The starting design is a 73-residue helical minibinder set against a DNA-directed DNA polymerase from Actinomycetota, of which the sequence here may be a single domain.

Target sequence: MAGVVEHLDGPGRPRASWPASGPRGMLRVMARSSAPARITIAFGAEGALVDAAVSDTVKAIRAQEPDAQKVTVVASSEDGGAAIRDAGAPTLFGDSTILLITGADGASDEVDEALRELITLESENVWLIVTHPGVVKGKNLMDTLRKAGAVQIECAALKKGQATLDYLARIAASQKRSIDPDALTALYDAIGQDLRLLSAAVSQLMSDVETNPIIAEDVRSYFGGVAEVSGFAISDAVWERRSVDAFRSLRWAMQSSDNVAVATVLALASGLRGIVRVAGVGAGASENEAAREAGVPPWKVKILRRQWSGWSGDQRRLAAAAVALADADGSLKGGVLEGSSLDPEQKRLALERLIIHTSGRGAEHRAGAR

Starting binder: MTIPEEAKEGFREALEAYKKSLRKKAKEEGDDDLSEEEDDALIREILREYRREVLERLEEIFPGEFDEFLDED

The two are predicted to dock like this:
Amino acid sequence: MAGVVEHLDGPGRPRASWPASGPRGMLRVMARSSAPARITIAFGAEGALVDAAVSDTVKAIRAQEPDAQKVTVVASSEDGGAAIRDAGAPTLFGDSTILLITGADGASDEVDEALRELITLESENVWLIVTHPGVVKGKNLMDTLRKAGAVQIECAALKKGQATLDYLARIAASQKRSIDPDALTALYDAIGQDLRLLSAAVSQLMSDVETNPIIAEDVRSYFGGVAEVSGFAISDAVWERRSVDAFRSLRWAMQSSDNVAVATVLALASGLRGIVRVAGVGAGASENEAAREAGVPPWKVKILRRQWSGWSGDQRRLAAAAVALADADGSLKGGVLEGSSLDPEQKRLALERLIIHTSGRGAEHRAGAR
Amino acid sequence: MTIPEEAKEGFREALEAYKKSLRKKAKEEGDDDLSEEEDDALIREILREYRREVLERLEEIFPGEFDEFLDED
């Protein structure tokens, strides 16, 4: 299994039914890893897979065109047609544009027409990415894109259970890692059917666990018992702006397990996403409607709305907290400055800084620094 | 659904504050073997890489919500 350099380009490429949005699976399946398609369709209703497909495609384009600017157009928008035509127009300096069209099932007549015009121009400066949830509406436009040479990435919802576990195994395999079946089961039992969180957890495990394969004990160290309970408690305290409780919970948890840092970051990210999604739905929706639109369990909607109420008049601090969380996540993994993942004392300091920055009510004068 | 516009402005401000803080840290760790021009160029590259890294983490948390920030190199 040494070199996969030359013969992976052979005829009979695998269908897009493989999760092309996985960490490295897309590049291997395409065989043209250095030459992304000019037109890409992310097709299906699984948002985690759609987002991964878009992100991987943008990264592949920017590997060739580092300065390519991304323009996003919602297909149903009133100005979408004009935006598409503007993106397709020659630029003064020949700059490349990544044109992302989302929700193509809702394409207005103007957007539909503009896209059909765009693909006939065959501009070498435009990389087109289109997302479509896989419904009947908008099918003719997708057929037109396919005839124009679009590569389709399948983003259909994964069945619960084994199909999801198989997908997680393929994420690991794409990076030449493996996860024992009982480890995958342990992870699934700890998190449930949440493909975003499961994928994030696999990526984190691969970053932090040096041994191969990743075994069930590794997963239980990160997501079982004290670490899991502590992550939820710390996250709730942070998003409820209870800084003393958050700091105390972190100190107790870190004394009990070195893996609390991973569990805490994942819990904080999940909580933050839920707050923002519920805020976007608005207070007028029923709890069941809000849960569906926000992609959260119905029992969490009341909690998330209460947490949002503490931030709705302080959105600048909420944004600062999100950036601090992203920075802490990178630091724990060993970002550009660190070069390698932090040791336990460094992880503790990074999390303490995050909690102080995020949950403190007067922290804006001290915020922003790592 | 999308992030409220007021929050988007907050993200821009937070990213700039982060960049200023990192610039200070990088200058404090300066390299006496580099000319001022070489040091400034290195610092700009470090800031680009860190900004890109932070935005990649934000993209993982809020997919599709930070497209305009990713385009502002």
């Amino acid at each position: 299994m040494a070199g996969v350099v030359e013969h992976l380009d052979g005829p009979g490429r695998p269908r897009a039914s493989w999760p092309a949005s996985g960490p490295r699976g897309m590049l291997r399946v395409m065989a043209r890893s250095s030459a992304p398609a000019r037109i890409t369709i992310a097709f299906g209703a699984e948002g985690a897979l759609v987002d991964a497909a878009v992100s991987d495609t943008v990264k592949a384009i920017r590997a060739q065109e580092p300065d390519a600017q991304k323009v996003t157009v919602v297909a149903s928008s009133e100005d979408g047609g004009a935006a598409i035509r503007d993106a397709g127009a020659p630029t003064l300096f020949g700059d490349s544009t990544i044109l992302l069209i989302t929700g193509a099932d809702g394409a207005s007549d103007e957007v539909d027409e503009a896209l059909r015009e765009l693909i006939t121009l065959e501009s070498e400066n435009v990389w087109l990415i289109v997302t479509h949830p896989g419904v009947v509406k908008g099918k003719n436009l997708m057929d037109t894109l396919r005839k124009a040479g679009a590569v389709q990435i399948e983003c259909a919802a994964l069945k619960k259970g084994q199909a999801t576990l198989d997908y997680l195994a393929r994420i690991a395999a794409s990076q030449k890692r493996s996860i024992d079946p009982d480890a995958l089961t342990a992870l699934y039992d700890a998190i449930g059917q949440d493909l975003r969180l499961l994928s994030a957890a696999v990526s984190q495990l691969m970053s932090d666990v040096e041994t191969n394969p990743i075994i069930a004990e590794d997963v239980r160290s990160y997501f079982g018992g004290v670490a899991e309970v502590s992550g939820f408690a710390i996250s709730d305290a942070v998003w409820e702006r209870r800084s003393v409780d958050a700091f105390r919970s972190l100190r107790w948890a870190m004394q009990s397990s070195d893996n609390v840092a991973v569990a805490t970051v994942l819990a904080l990210a999940s909580g933050l996403r839920g707050i923002v999604r519920v805020a976007g739905v608005g207070a007028g929706a029923s709890e069941n409607e809000a849960a569906r639109e926000a992609g959260v369990p119905p029992w969490k909607v009341k909690i998330l709305r209460r947490q949002w109420s503490g931030w709705s008049g302080d959105q600048r601090r909420l944004a600062a907290a999100a950036v601090a969380l992203a920075d802490a996540d990178g630091s724990l993994k060993g970002g550009v400055l660190e070069g390698s993942s932090l040791d336990p004392e460094q992880k503790r300091l990074a999390l303490e800084r995050l909690i102080i920055h995020t949950s403190g009510r007067g922290a804006e004068h001290r915020a922003g620094a790592r | 659904m999308t992030i409220p516009e007021e929050a988007k402005e907050g993200f821009r401000e937070a990213l700039e504050a982060y960049k200023k803080s990192l610039r200070k840290k990088a200058k404090e760790e300066g390299d006496d073997d580099l000319s001022e021009e070489e040091d400034d160029a290195l610092i700009r590259e470090i800031l680009r890489e860190y900004r890109r890294e932070v935005l990649e983490r934000l993209e993982e948390i809020f997919p599709g919500e930070f497209d305009e920030f990713l385009d502002e190199d």

All structures and binding outcomes described here are computed predictions, not measurements.

The binder lays its first two helices across the target helix that carries A319, A322, V323 and A326. Binder F11, A14, L15 and L58 cover these small hydrophobic side chains, while binder I61 and F62 rest on a neighbouring helix around target R273. Polar contacts flank this core: binder E13 forms a salt bridge with target R316, binder Y18 hydrogen-bonds to target D327, and binder E53 to the backbone of target V336. Each step edits the best design so far, called the parent sequence.

## Step 1: Positions 11, 18 and 60

With F11I, Y18L and E60L, predicted binding is improved. The smaller I11 keeps target A319 but loses A322, and L18 gives up target V323 and D327 for target L8 as the pose shifts. E60L removes a negative charge from beside target D329, leaving a leucine that only grazes target R273. Relief of that repulsion is a plausible contribution, although no edit is isolated. All three are carried forward.

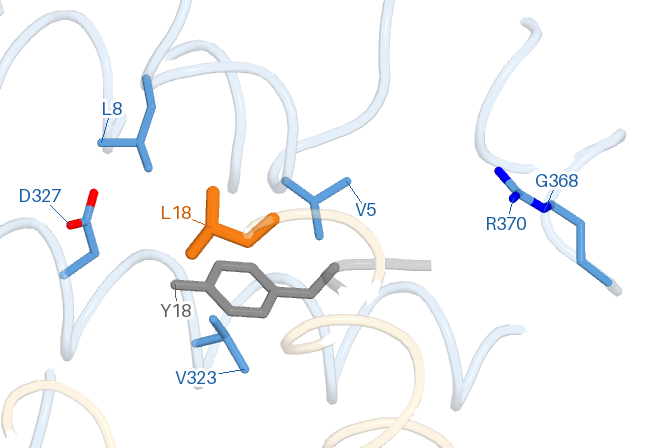
Y18L near target L8, V323 and D327, with the old side chain in gray, the new one in orange and target residues in blue. The close-ups each come from a single predicted structure, whose polar contacts are dashed; the discussion ignores those that don't recur across predictions.

## Step 2: Positions 18, 25 and 53

L18Y, K25R and E53Q leave predicted binding essentially unchanged. In a shifted pose, the tyrosine returns to target V323 and D327 at the expense of target L8, and R25 loses the lysine's hydrogen bond to the backbone of target D9. Q53 keeps the bond to the target V336 backbone, which an amide can make as well as a carboxylate. Gains and losses may cancel, and the parent sequence is retained.

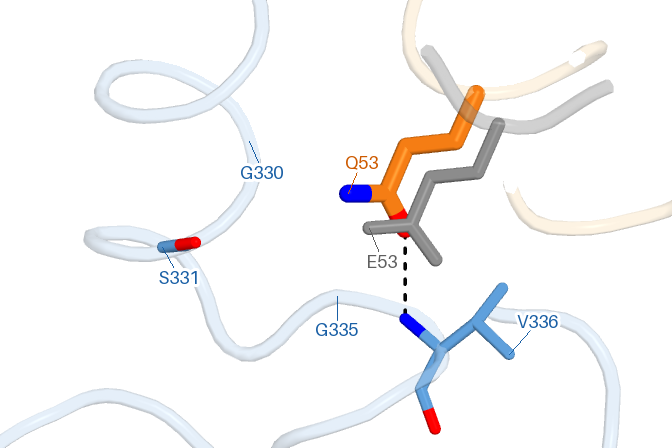
E53Q beside target G335 and V336.

## Step 3: Positions 10 and 50

The variant with G10V and Y50Q scores far below the parent sequence. It cannot be placed reliably on the target, so only the old contacts offer clues. Binder G10 lies just against target A319, where a branched valine may not fit. Binder Y50 hydrogen-bonds to target D327 and leans on L337, a double role that the shorter glutamine would probably struggle to fill.

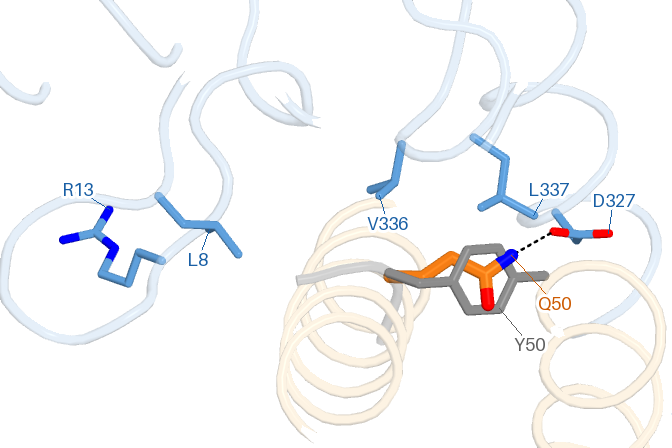
Y50Q with target D327, V336 and L337.

## Step 4: Positions 53 and 61

Together, E53Q and I61Q are predicted to be very harmful, and the binding mode becomes uncertain. In the parent sequence, I61 nestles among target A269, L272, R273 and L325. Because E53Q is tolerated in step 2, suspicion falls on I61Q, which would put a polar amide into a largely hydrophobic site.

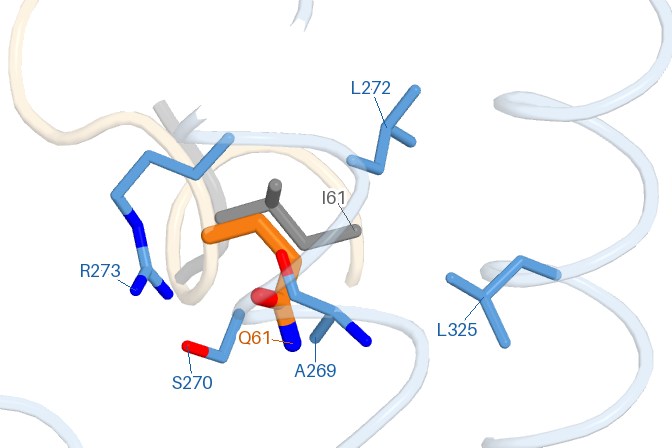
I61Q, overlaid on the parent's pose, among target A269, L272, R273 and L325.

## Step 5: Positions 6, 46 and 61

Combining E6Q, I46S and I61M gives a design that underperforms badly in silico. No dependable pose emerges. Binder E6 only brushes target Q315, but I46 lies against target W18 and P19, packing that a small polar serine would be expected to lose. Methionine keeps position 61 hydrophobic, yet may fit less snugly than the branched isoleucine. The effects cannot be separated.

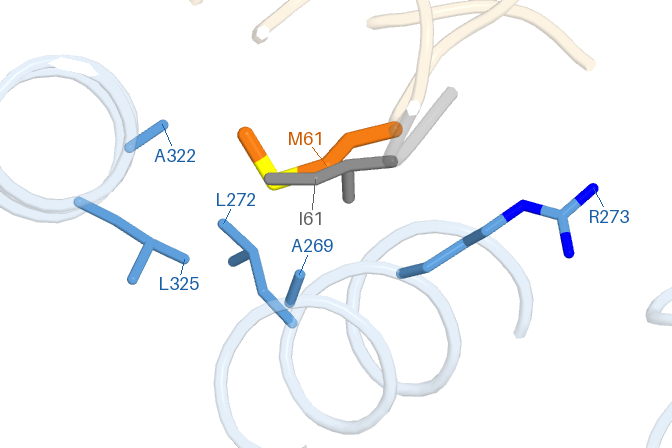
I61M with target A269, L272, R273 and L325.

## Step 6: Positions 1 and 22

Predicted binding is reduced by M1L and L22W, and the binder's placement is in doubt. Binder M1 has no lasting contact in the parent sequence, whereas L22 meets target L337. Crowding by the much larger tryptophan is therefore the likelier explanation.

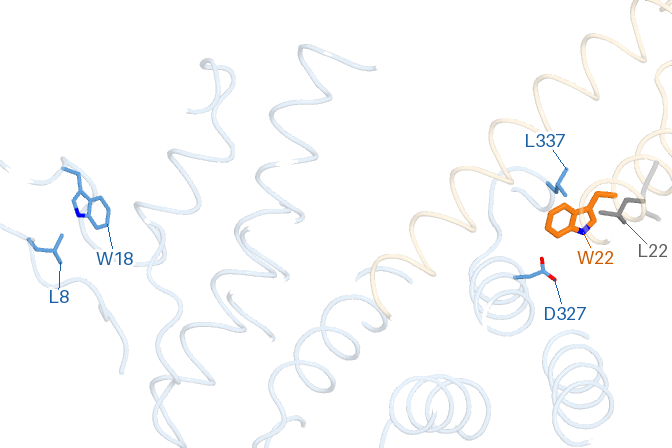
L22W near target L8, W18 and L337.

## Step 7: Positions 2 and 59

The pair T2V and E59H scores below the parent sequence. The pose moves, but neither position holds the target steadily before or after, so the contacts do not explain the loss.

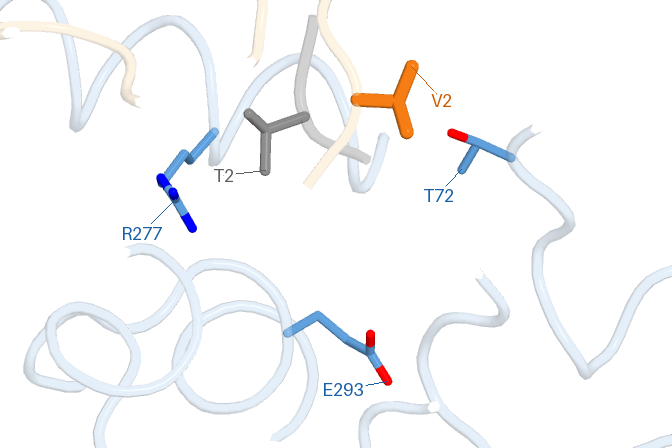
T2V, shown with target T72, R277 and E293.

## Step 8: Positions 7 and 47

A7E with L47M sharply reduces predicted binding, leaving no trustworthy pose. Binder A7 sits at the margin of target Q315 and A319, where a glutamate might be partly buried without a compensating charge. L47M is chemically milder, but could disturb the leucine's packing against target W18.

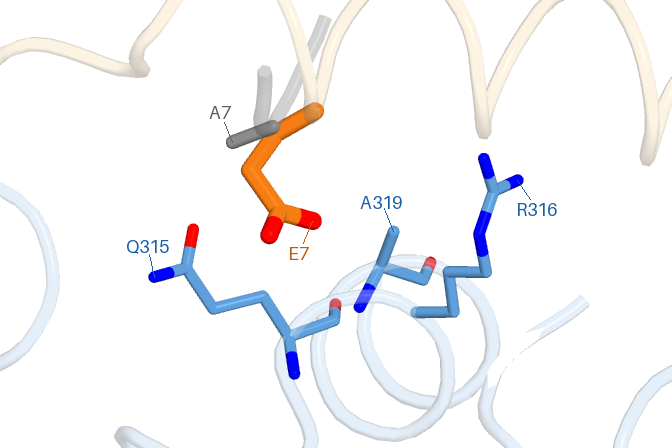
A7E, overlaid on the parent's pose, near target Q315, R316 and A319.

## Step 9: Positions 6 and 62

The design carrying E6N and F62M falls far below the parent sequence in silico, and its position on the target is unresolved. Binder F62 covers target L272, R273 and V276, and a flexible methionine may be a poor substitute for that broad ring. Binder E6 makes little contact, but it is also replaced in the unsuccessful step 5, so a contribution cannot be excluded.

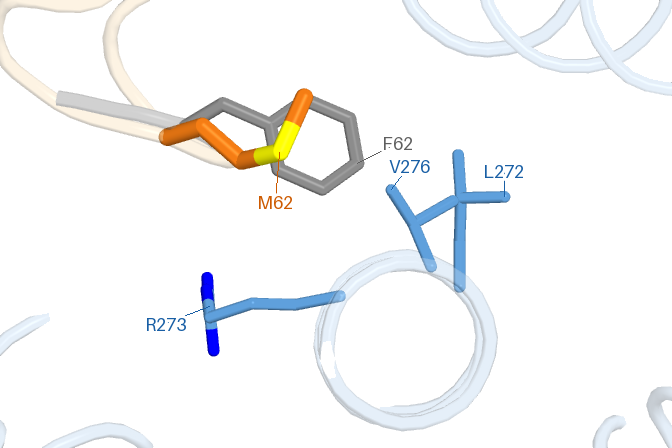
F62M, overlaid on the parent's pose, with target L272, R273 and V276.

## Step 10: Positions 49 and 54

E49M and V54S are jointly predicted to do substantial harm, with no clear binding mode. In the parent sequence, E49 rests on target V336, and V54 lightly contacts target V323, A326 and D327. Methionine should still be able to pack against valine, so the more plausible cost is a serine hydroxyl facing the hydrophobic centre of the interface.

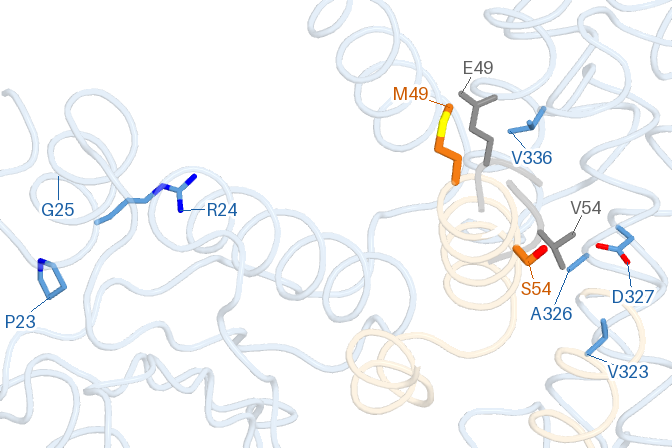
E49M and V54S with target V323, A326, D327 and V336.

## Step 11: Positions 2, 49 and 53

After T2D, E49N and E53I, predicted binding is greatly reduced and the pose is unreliable. Binder T2 has no stable contact to lose, but both glutamates engage the target loop at V336. Unlike glutamate or glutamine, isoleucine at 53 offers no side-chain hydrogen bond to that backbone, and a short, polar asparagine at 49 may pack less well.

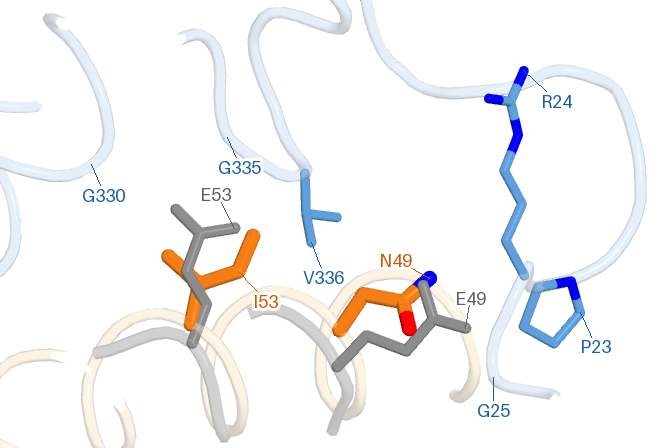
E53I and E49N, overlaid on the parent's pose, beside target G335 and V336.

## Step 12: Positions 47, 57 and 67

The combination of L47K, R57M and D67E scores far below the parent sequence and yields no credible placement. L47K introduces a charge where leucine meets target W18. R57M removes a positive charge near target K333, which might help, but the arginine also lies against target A326 and the oppositely charged D329. Binder D67 scarcely reaches target K70, making the first two edits the stronger suspects.

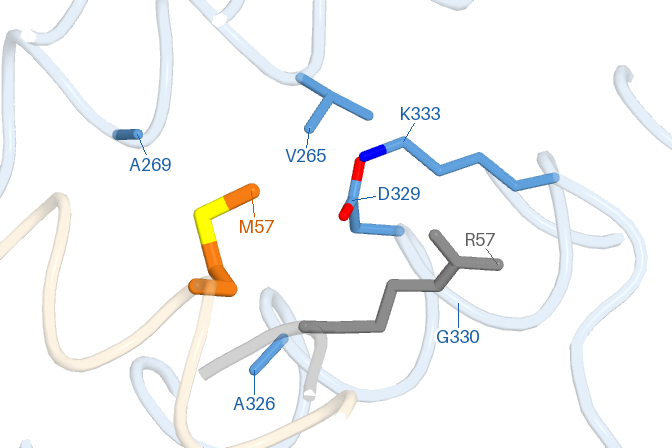
R57M near target A326, D329 and K333.

## Step 13: Positions 7 and 21

With A7M and S21E, the design outperforms the parent sequence in silico by a wide margin. Where alanine hardly reaches the target, M7 extends onto target V276, L318 and A319. E21 loses the serine's hydrogen bond to target D9 and gains no steady replacement. The contacts thus suggest that filling a hydrophobic recess drives the gain, a reading consistent with the poor result for the charged A7E in step 8, though neither is tested alone. Both A7M and S21E are carried forward.

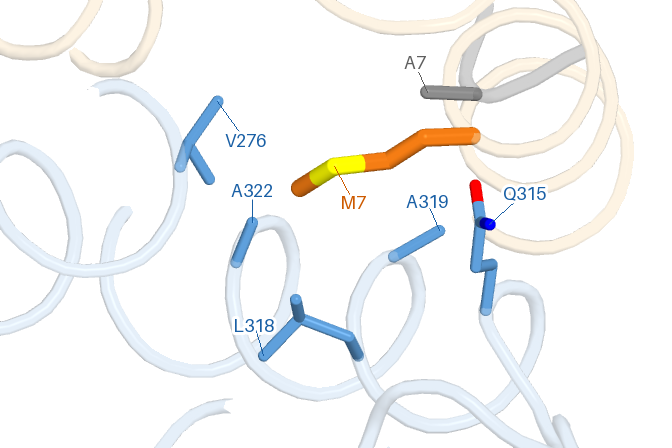
A7M with target V276, L318 and A319.

## Step 14: Positions 18 and 49

L18Y plus E49L scores above the new parent sequence. Binder L18 by now contacts only target D327, whereas tyrosine spans target V4, V5, L8, V323 and D327. This is a wider reach than it has at the start or in step 2, so its value may depend on the pose and surrounding sequence. L49 keeps the contact with target V336 and gives it a nonpolar partner. The pose shifts, and binder L58 loses target V323. Either edit could supply the gain, and both are kept.

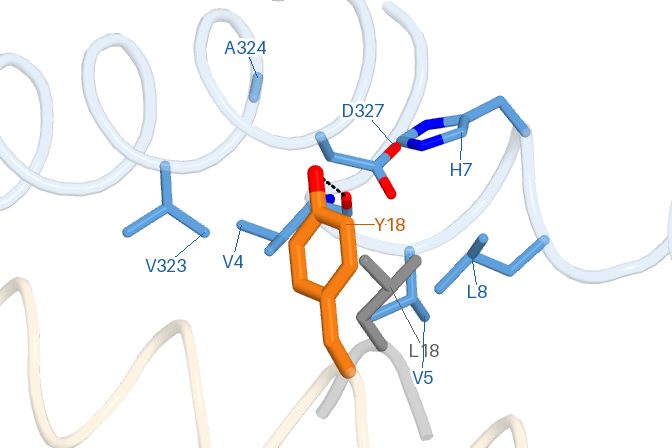
L18Y among target V4, V5, L8, V323 and D327.

## Step 15: Positions 22 and 53

L22N and E53Q are predicted to be harmless but bring no clear benefit. Binder N22 retains target L337 and loses L8, while Q53 again preserves the bond to the target V336 backbone. As the pose adjusts, binder Y18 picks up target A324 and binder Y50 settles against target D327, perhaps offsetting the loss. The parent sequence stands.

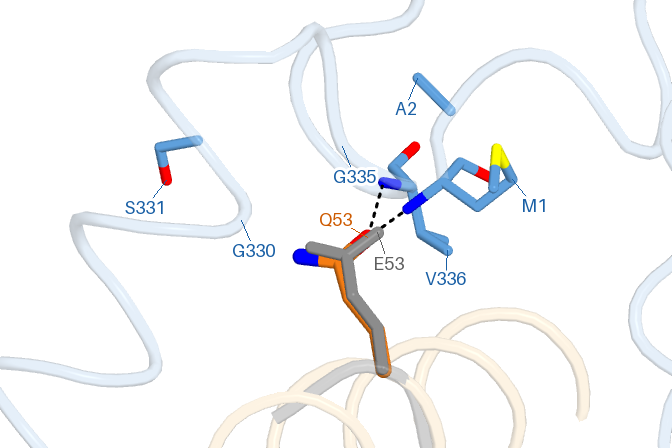
E53Q near target G335 and V336, with the parent binder overlaid on the new pose.

## The resulting design

The best design is that of step 14, which scores far above the start and has a confidently predicted interface. It carries A7M, F11I, S21E, E49L and E60L, with Y18 restored.

Final binder: MTIPEEMKEGIREALEAYKKELRKKAKEEGDDDLSEEEDDALIREILRLYRREVLERLELIFPGEFDEFLDED

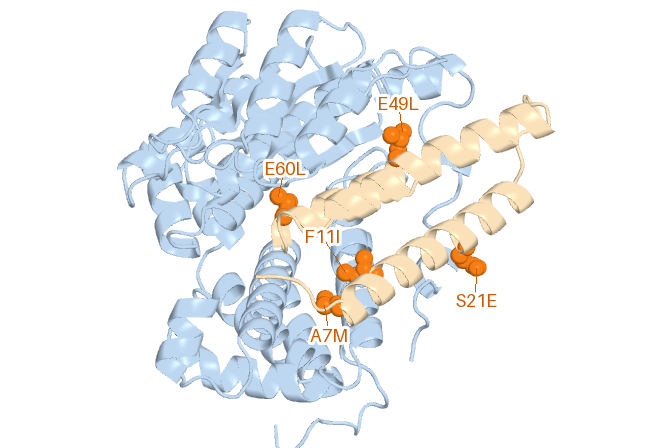
The final complex, with the target in pale blue, the binder in pale orange and side chains that differ from the start as orange spheres.

The predictions favor a hydrophobic face over target A319 to A326, supplied by binder I11, A14, L15 and L58. Beside it, they favor a long nonpolar side chain at binder position 7, isoleucine at 61 and phenylalanine at 62, covering the target's L272 and V276 region. Tyrosine at binder position 18 can link the central target helix to the target's N-terminal segment, while nonpolar residues at 46 and 49 suit target W18 and V336, respectively.

Around this core, the favored polar residues have specific partners: binder E6 and E13 with target R316, binder Y50 with target D327, binder R57 with target D329, and glutamate or glutamine at 53 with the target V336 backbone. Since every edit is tested in combination, the cautions remain inferences. The predictions argue against charge at binder positions 7 and 47, polar replacements at 46, 54 and 61, added bulk at 10 and 22, and an acidic side chain at 60 beside target D329.